A nanobody on the loops and strands of an amidohydrolase

The surface our binder covers is a patch of loops and neighbouring strands, where two lysines lie close to acidic and polar side chains. It belongs to an amidohydrolase family protein from Dethiosulfatibacter aminovorans, and our sequence may be just one domain of it. All structures and outcomes here are computed rather than measured, with each change judged from a predicted interface.

Here is the target: MDASIIFINGNIVTMDNGMIAEALAVENERILYVGDNSQAMKYLSVDTCVVNLKGKTITPVYNRTNPLGFIDDILREAAESNKDNRIYELLESMTLKASRDKKTGMIREGYLADIVVLDSNPLVLSFEMLESINLESVYIDGSLVYEATKREI

And here is the starting nanobody: QVQLQESGGGLVQAGGSLRLSCAVSGSIFGILDMDWYRQAPGKQRELVASLFSSGKANYADSVKGRFTITRDNAKNTVYLQMNSLKPEDTAVYYCHADPGTIPYPFGDLGYWGQGTQVTVSS

Backbone model:
């Protein structure tokens, strides 16, 4: 089947058993494929948009009602759980809460394409560095709902 | 529309340094990232460095710690500082302005410079 959007050359933090992928194909509102670049590109069609992530990071959206709140959600989870500042454990806790309906909260084939594109990988940063991460774009049901201001010179 | 002109290439001994410049003319509205690519003979063009709209940069593993991408907004110029050069860095280097999402089949239609040759001798 044909993708509406393919993301390549990224760090796709799936939250599905710790898998990190490089590419993601979306068909309309759902994730069609998550894995490597070459396999994702097999879903290319004349109507497909291609996004070269160039090492940027994709994470799931954990809260569809406030999808731009990725960083705030991590900070809130840390405060509420009184956990140490291990980001992957905070993301696991958020994932458990968000993925109960088996439709969201992970990047997995057949799930809704609710994703955040970040300019940095939160898993390789210290907790103190989280607020330095910039959201570049957010997709809900495979549709762009937020995009950071494009460059001006 | 957008025109890119690279300069600063040349021949350098291994361990040496070069700074490439990319002069950007025309409107850059809608440009997401500024990138450097390189292409060695017989190989595919590969991404070397990107300067994101946020001001953060990303680098290919092969050049991380040795290359630095920066910009000078007053001069509309993007730089690639290349230190500790190796023979493996020998390539034509291209400046690229990335408009982001591009519908296929238009491919990556961004804006490309004509390239500048970097040759690193041992």
């Amino acid at each position: 089947m044909d993708a509406s959007i393919i993301f390549i050359n990224g760090n796709i933090v799936t939250m599905d058993n710790g898998m990190i992928a490089e590419a993601l194909a979306v068909e309309n509102e759902r994730i069609l494929y998550v894995g490597d670049n070459s396999q994702a590109m097999k879903y290319l069609s004349v109507d497909t948009c291609v996004v070269n992530l160039k090492g940027k990071t994709i994470t799931p959206v954990y809260n569809r009602t406030n999808p731009l709140g990725f960083i705030d959600d991590i900070l809130r989870e840390a405060a509420e759980s009184n956990k140490d500042n291990r980001i992957y454990e905070l993301l696991e806790s958020m994932t458990l809460k968000a993925s109960r309906d088996k439709k969201t909260g992970m990047i997995r084939e057949g799930y809704l394409a609710d994703i955040v594109v970040l300019d940095s990988n939160p898993l390789v940063l210290s907790f103190e560095m989280l607020e330095s991460i910039n959201l570049e774009s957010v997709y809900i049901d495979g549709s762009l709902v937020y995009e950071a201001t494009k460059r001006e010179i | 529309q957008v025109q890119l002109q690279e300069s600063g290439g040349g021949l350098v001994q291994a361990g040496g340094s070069l700074r490439l410049s990319c002069a950007v003319s025309g409107s850059i509205f809608g440009i997401l990232d500024m990138d450097w690519y390189r292409q060695a003979p017989g190989k595919q063009r590969e991404l070397v460095a990107s300067l994101f709209s946020s001001g953060k940069a990303n680098y290919a593993d092969s050049v991380k710690g040795r290359f630095t991408i920066t910009r000078d907004n007053a001069k509309n110029t993007v730089y690639l500082q290349m230190n500790s050069l190796k023979p493996e860095d020998t390539a034509v280097y291209y400046c690229h302005a990335d408009p982001g999402t591009i519908p296929y089949p238009f491919g990556d239609l961004g804006y490309w410079g004509q390239g500048t040759q970097v040759t690193v001798s041992s």

Numbering runs sequentially along each chain, with no antibody scheme. At the outset, the binder's Asp33, Asp35 and Asp98 form salt bridges with the target's Lys54. Its CDR2 loop reaches the target's Asp119, and CDR3 touches the target's Cys49. Every swap is made in the binder, and each mutant is compared with the best design so far, which we call the template.

We begin in CDR3 with Pro103 to Asp. What this does, basically, is sharply reduce predicted binding. The proline packs against the target's Cys49, whereas the mutant cannot be placed on the target with any confidence. Aspartate probably suits this nonpolar contact poorly, and it also gives up the rigidity that proline lends a loop.

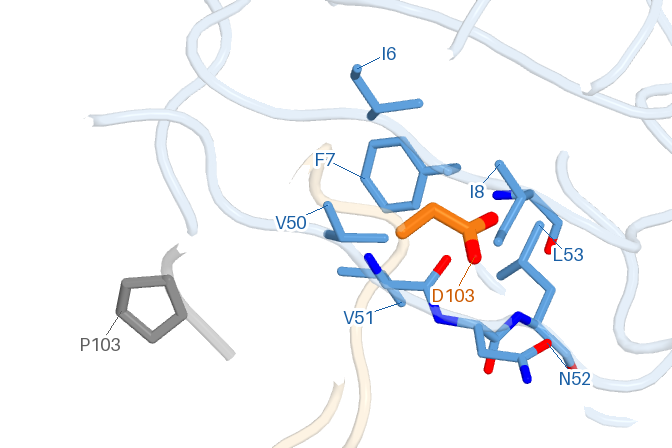
Pro103 to Asp on the template's pose near target Val50 and Val51, with the old side chain gray, the new one orange and target residues blue. Only one of the repeated predictions is pictured each time, with dashes for its possible hydrogen bonds; some don't hold up in repeat predictions, and the text doesn't count them.

Next come Asp98 to Pro and Tyr104 to Phe, both in CDR3. The pair likely disfavors complex formation, and heavily. No reliable binding arrangement emerges. Tyr104 only grazes the target's Thr48, while Asp98 pairs with its Lys54, so the missing charge is the natural suspect, though we cannot separate the two swaps.

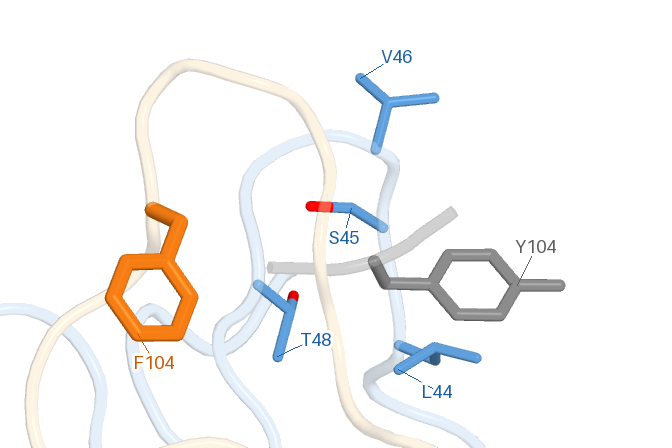
Tyr104 to Phe on the template's pose, near target Leu44 and Thr48.

With Gly30 to Asp in CDR1 and Asp98 to Gly in place, the binder is predicted to bind far worse. Again its position is uncertain. Gly30 has no consistent contact to lose, and an acid added there apparently cannot stand in for the one facing the target's Lys54, although it may also do harm of its own.

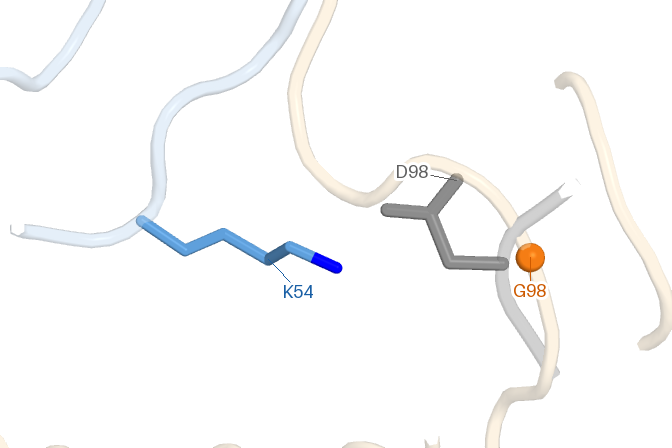
Asp98 to Gly on the template's pose, beside target Lys54.

Now take Ile31 to His in CDR1 with Phe106 to Ala in CDR3. Against the template, predicted binding comes out better. Ile31 only brushes the target's Lys150 and Arg151, whereas histidine rests against its Thr149. Phe106 has no lasting contact, but alanine makes a backbone-to-backbone hydrogen bond with the target's Thr48. Shedding the ring may let CDR3 lie closer, though either swap could supply the gain. This mutant becomes the template.

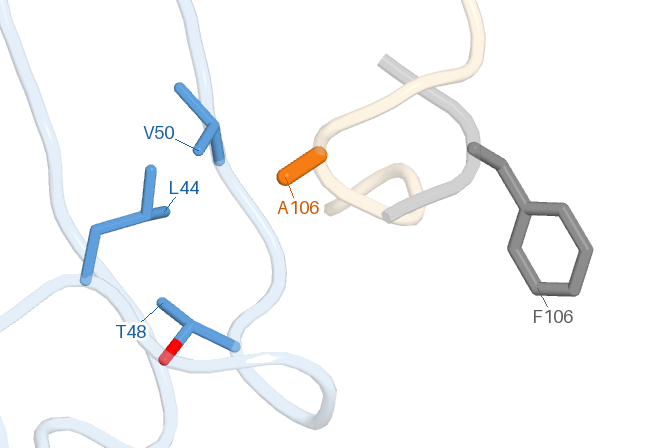
Phe106 to Ala, with the earlier binder laid onto the new pose, near target Leu44, Thr48 and Val50.

If we make Asp33 to Phe, Gly100 to Leu and Tyr104 to Phe, we expect much weaker binding. The mutant finds no dependable placement. In the template, Asp33 in CDR1 bridges to the target's Lys54 and Lys56, Gly100 skims its Val51 and Lys56, and Tyr104 bonds to its Val50 through the backbone. Lost charge pairing and crowding by leucine are both plausible causes.

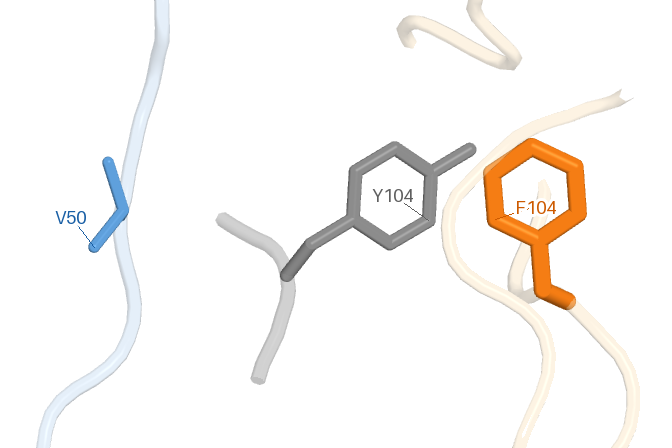
Tyr104 to Phe on the template's pose, beside target Val50.

Swapping Asp98 to Glu should leave the nanobody a weaker binder, by the prediction. Yet the salt bridge to the target's Lys54 survives, and the binder's Thr101 even gains packing on the target's Val51. The contacts do not explain the loss. Perhaps the extra methylene fits less comfortably around the lysine, so that length matters as well as charge.

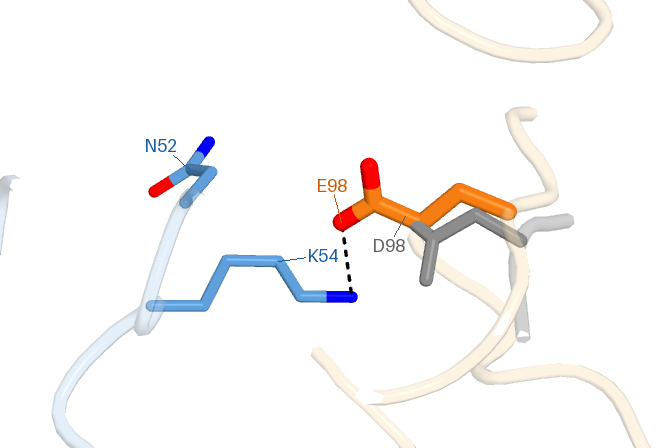
Asp98 to Glu, with target Asn52 and Lys54.

What Thr101 to Ser does, in CDR3, is boost predicted binding. Threonine packs on the target's Lys56 and Val117 and hydrogen-bonds with its Ser137 and Tyr139. Serine gives up the Lys56 contact, keeps the others and adds a backbone hydrogen bond with Ser137, while the binder's Ile102 now packs on the target's Leu144. Removing a methyl while keeping the hydroxyl seems to let the loop settle against these strands. We carry Ser101 forward.

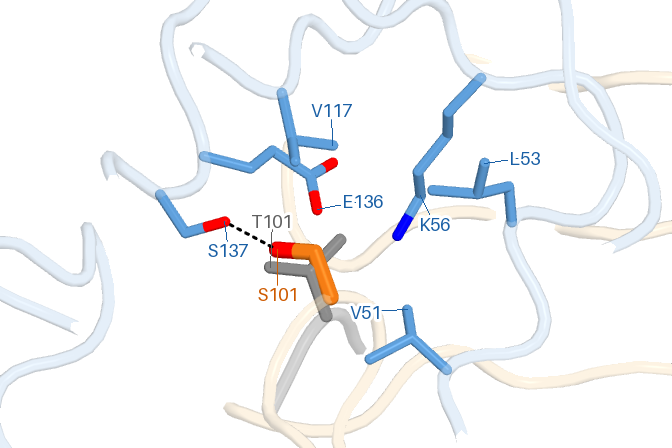
Thr101 to Ser, with target Lys56, Val117, Glu136 and Ser137.

Combining Ile28 to Ser, Tyr104 to Ile and Pro105 to Arg likely favors complex formation. Position 28, in CDR1, holds no steady contact before or after, and position 105 only grazes the target's Thr48 and Cys49 either way. Ile104 keeps the backbone bond with the target's Val50 but loses tyrosine's packing there. Nothing in these contacts accounts for the gain, although isoleucine's liking for an extended backbone could help. All three swaps enter the template.

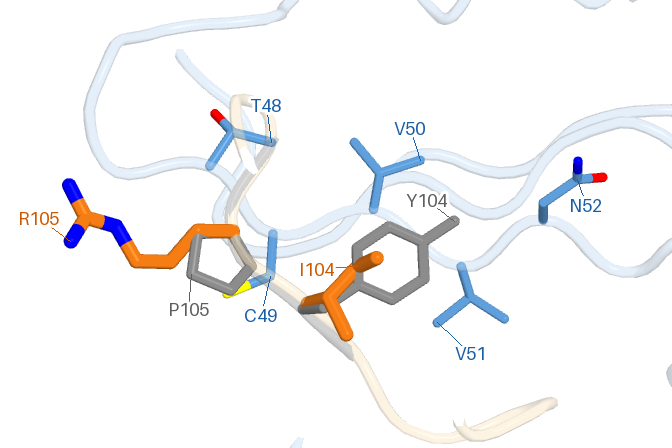
Tyr104 to Ile and Pro105 to Arg, along target Thr48 to Asn52.

With Phe52 to Met and Ser54 to His in CDR2, the modelled binder holds the target far less well. Phenylalanine packs on the target's Lys54, Lys56 and Asp119, and methionine keeps only the last two. The binder's Asp33 also stops packing on Lys54. Histidine retains serine's contacts with the target's Asp119 and Asn134 and adds a hydrogen bond to its Glu136. That extra bond may count for less than a well-enclosed lysine.

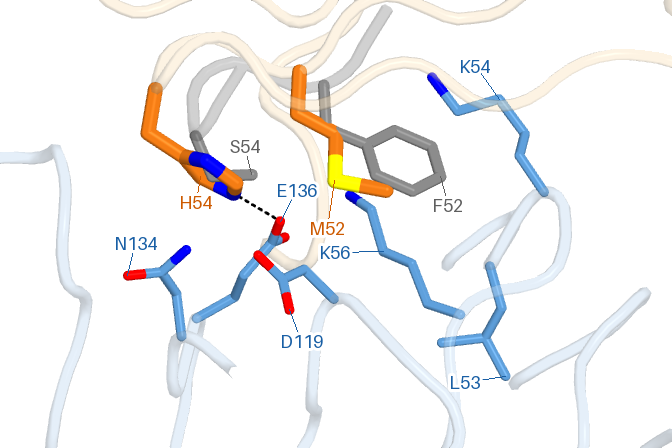
Phe52 to Met and Ser54 to His, with target Lys54, Lys56, Asp119, Asn134 and Glu136.

Set against the template, Asn58 to Glu with Ser101 to Lys is far worse in predicted binding, and no trustworthy complex results. Asn58, in CDR2, hydrogen-bonds to the backbone of the target's Lys54, and glutamate has no side-chain hydrogen to donate. Lysine, meanwhile, is probably too long for serine's place among the target's Val117, Glu136 and Ser137.

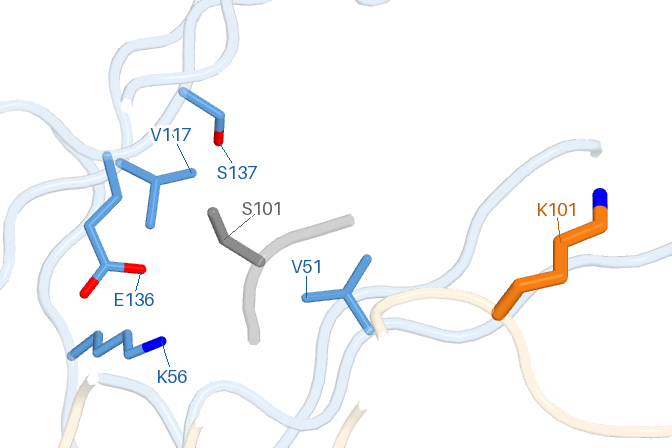
Ser101 to Lys on the template's pose, near target Val117, Glu136 and Ser137.

If we make Asp33 to Ser, Phe52 to Tyr and Ser101 to Gly, the binder is expected to bind much less strongly. Tyrosine keeps the ring's packing and adds a hydrogen bond to the backbone of the target's Lys54. But Ser33 loses both salt bridges, Gly101 retains only a backbone bond with the target's Glu136, and the binder's framework Tyr37 loses its hydrogen bond to the target's Asn52. These losses could mask any benefit from tyrosine.

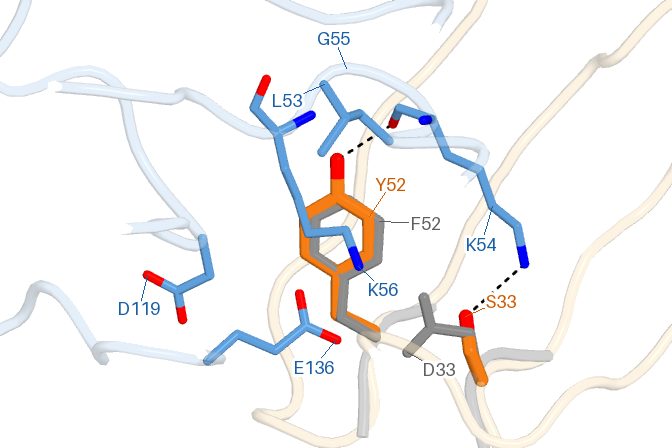
Asp33 to Ser and Phe52 to Tyr, with target Lys54, Lys56, Asp119 and Glu136.

Swapping Ser50 to Tyr in CDR2 leaves a far weaker binder in the prediction. Serine hardly reaches the target's Lys54, and tyrosine does pack on it. However, the binder's Asp35 and Leu47 stop packing on that lysine, and Tyr37 lets go of the target's Asn52. The ring apparently wins its one contact by displacing its neighbours.

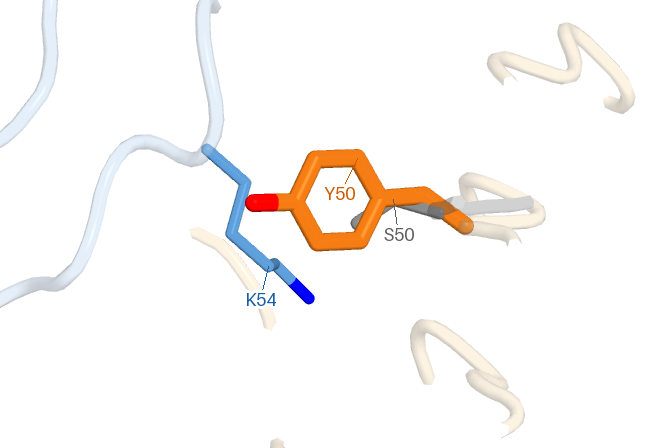
Ser50 to Tyr, beside target Lys54.

What Ser50 to Ala and the binder's Lys56 to His do together is leave predicted binding about as it was. Alanine packs on the target's Lys54, presumably being small enough to fit. Histidine still packs on the target's Asp119, but loses the salt bridge to it and the hydrogen bonds to its Ser120 and Ser132. Either those bonds matter little or alanine offsets them. We keep the existing template.

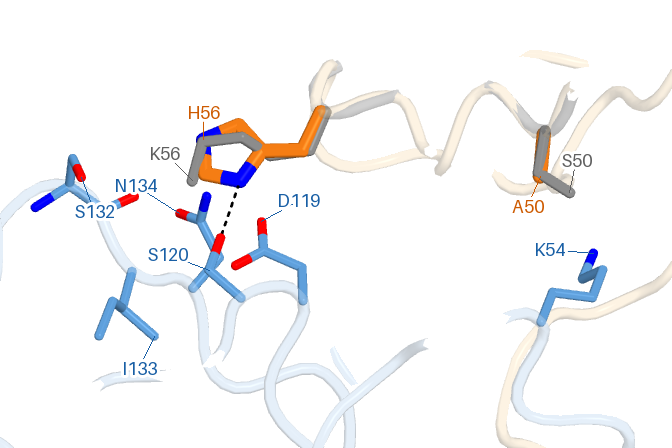
Ser50 to Ala and Lys56 to His, with target Lys54, Asp119, Ser120 and Ser132.

The combination of His31 to Asp, Ser101 to Asp and Ile104 to Arg likely disfavors complex formation by a wide margin. Asp31 packs on the target's Lys150 instead of Thr149, and Arg104 keeps the backbone bond to its Val50. Asp101 trades serine's hydrogen bonds for a salt bridge with the target's Lys56, but sits near its Glu136, where repulsion may contribute. The binder's Arg105 gains bonds to the target's Val46 and Asp47, while Asp33 stops packing on the target's Lys54 and Tyr37 loses its hydrogen bond.

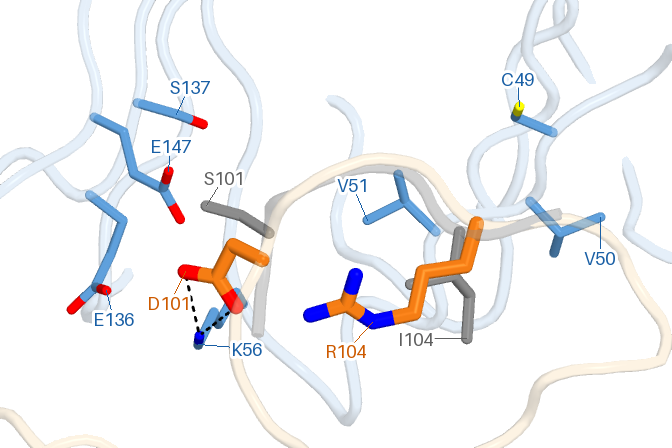
Ser101 to Asp and Ile104 to Arg, with target Val50, Lys56, Glu136 and Ser137.

With Ser54 to Tyr, Asn58 to Arg and Asp98 to Tyr in place, predicted binding is much poorer, and the binder's location becomes doubtful. Three compact residues, which bond to the target's Asp119 and to the backbone and side chain of its Lys54, all turn bulky at once. We cannot apportion the loss, but it fits the earlier replacements of Asp98.

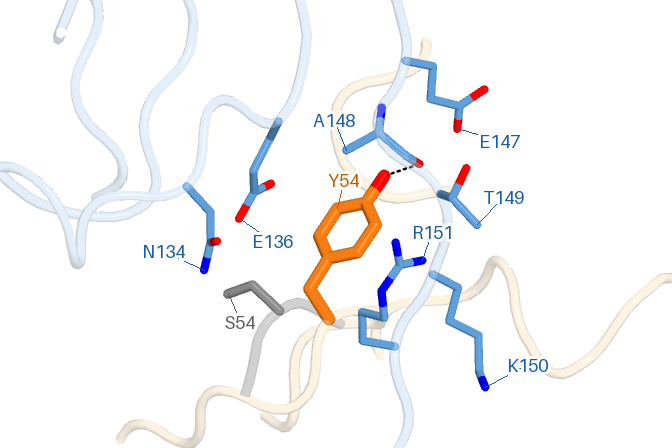
Ser54 to Tyr on the template's pose, near target Asn134 and Glu136.

Compared with the template, Asn58 to Asp with Ile104 to Tyr gives worse predicted binding. Aspartate has asparagine's shape but lacks its donor, and merely brushes the target's Lys54 and Gly55. The binder's Tyr37 loses its hydrogen bond, and Phe52 stops packing on the target's Asp119. Tyr104 keeps the backbone bond to the target's Val50, but reverses part of an earlier gainful combination, so either swap could be responsible.

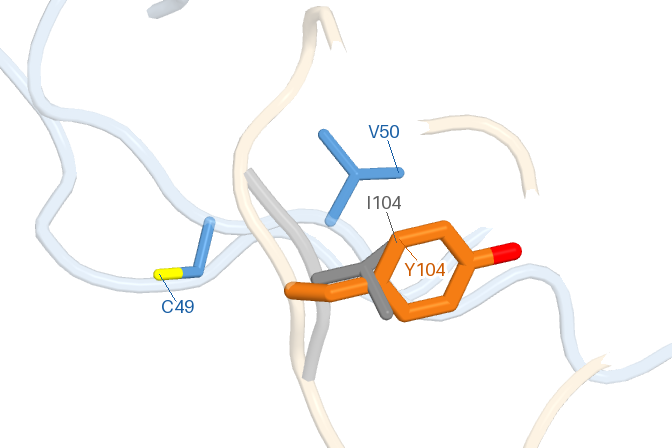
Ile104 to Tyr, with target Cys49 and Val50.

The best design overall therefore carries Ser28, His31, Ser101, Ile104, Arg105 and Ala106. It is predicted to bind far better than the start, with a confidently modelled interface.

Its sequence is: QVQLQESGGGLVQAGGSLRLSCAVSGSSFGHLDMDWYRQAPGKQRELVASLFSSGKANYADSVKGRFTITRDNAKNTVYLQMNSLKPEDTAVYYCHADPGSIPIRAGDLGYWGQGTQVTVSS

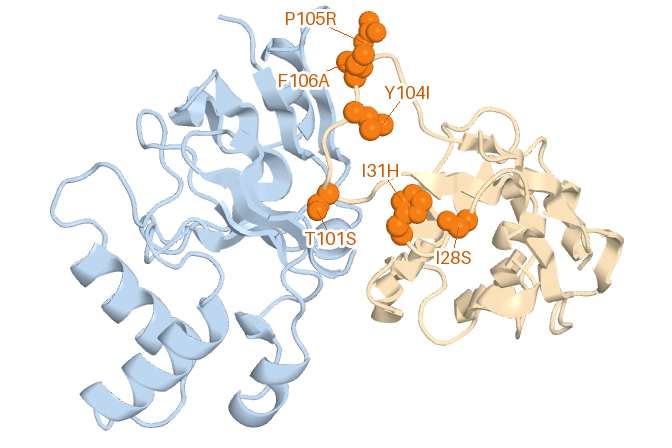
The whole final complex, with the target pale blue, the binder pale orange and the side chains that differ from the start as orange spheres.

So what does this target want? The predictions favor enclosing its Lys54 with the binder's Asp33, Asp35 and Asp98, with Leu47 and Phe52 packed alongside and a small residue at position 50. They favor hydrogen-bond donors such as the binder's Asn58 and Tyr37, which meet the target's Lys54 backbone and Asn52, though that evidence is indirect. In CDR3 they favor a small hydroxyl residue at 101, nonpolar packing from Ile102 and Pro103, and backbone pairing from positions 104 and 106 to the target's Val50 and Thr48.

Single swaps argue against an acid at 103, a longer acid at 98 and a large ring at 50. Combined swaps also caution against removing the acid at 33 or putting a charge at 58 or 101. Above all, the predictions favor preserving the close fit around the target's Lys54 over adding a contact that disturbs it.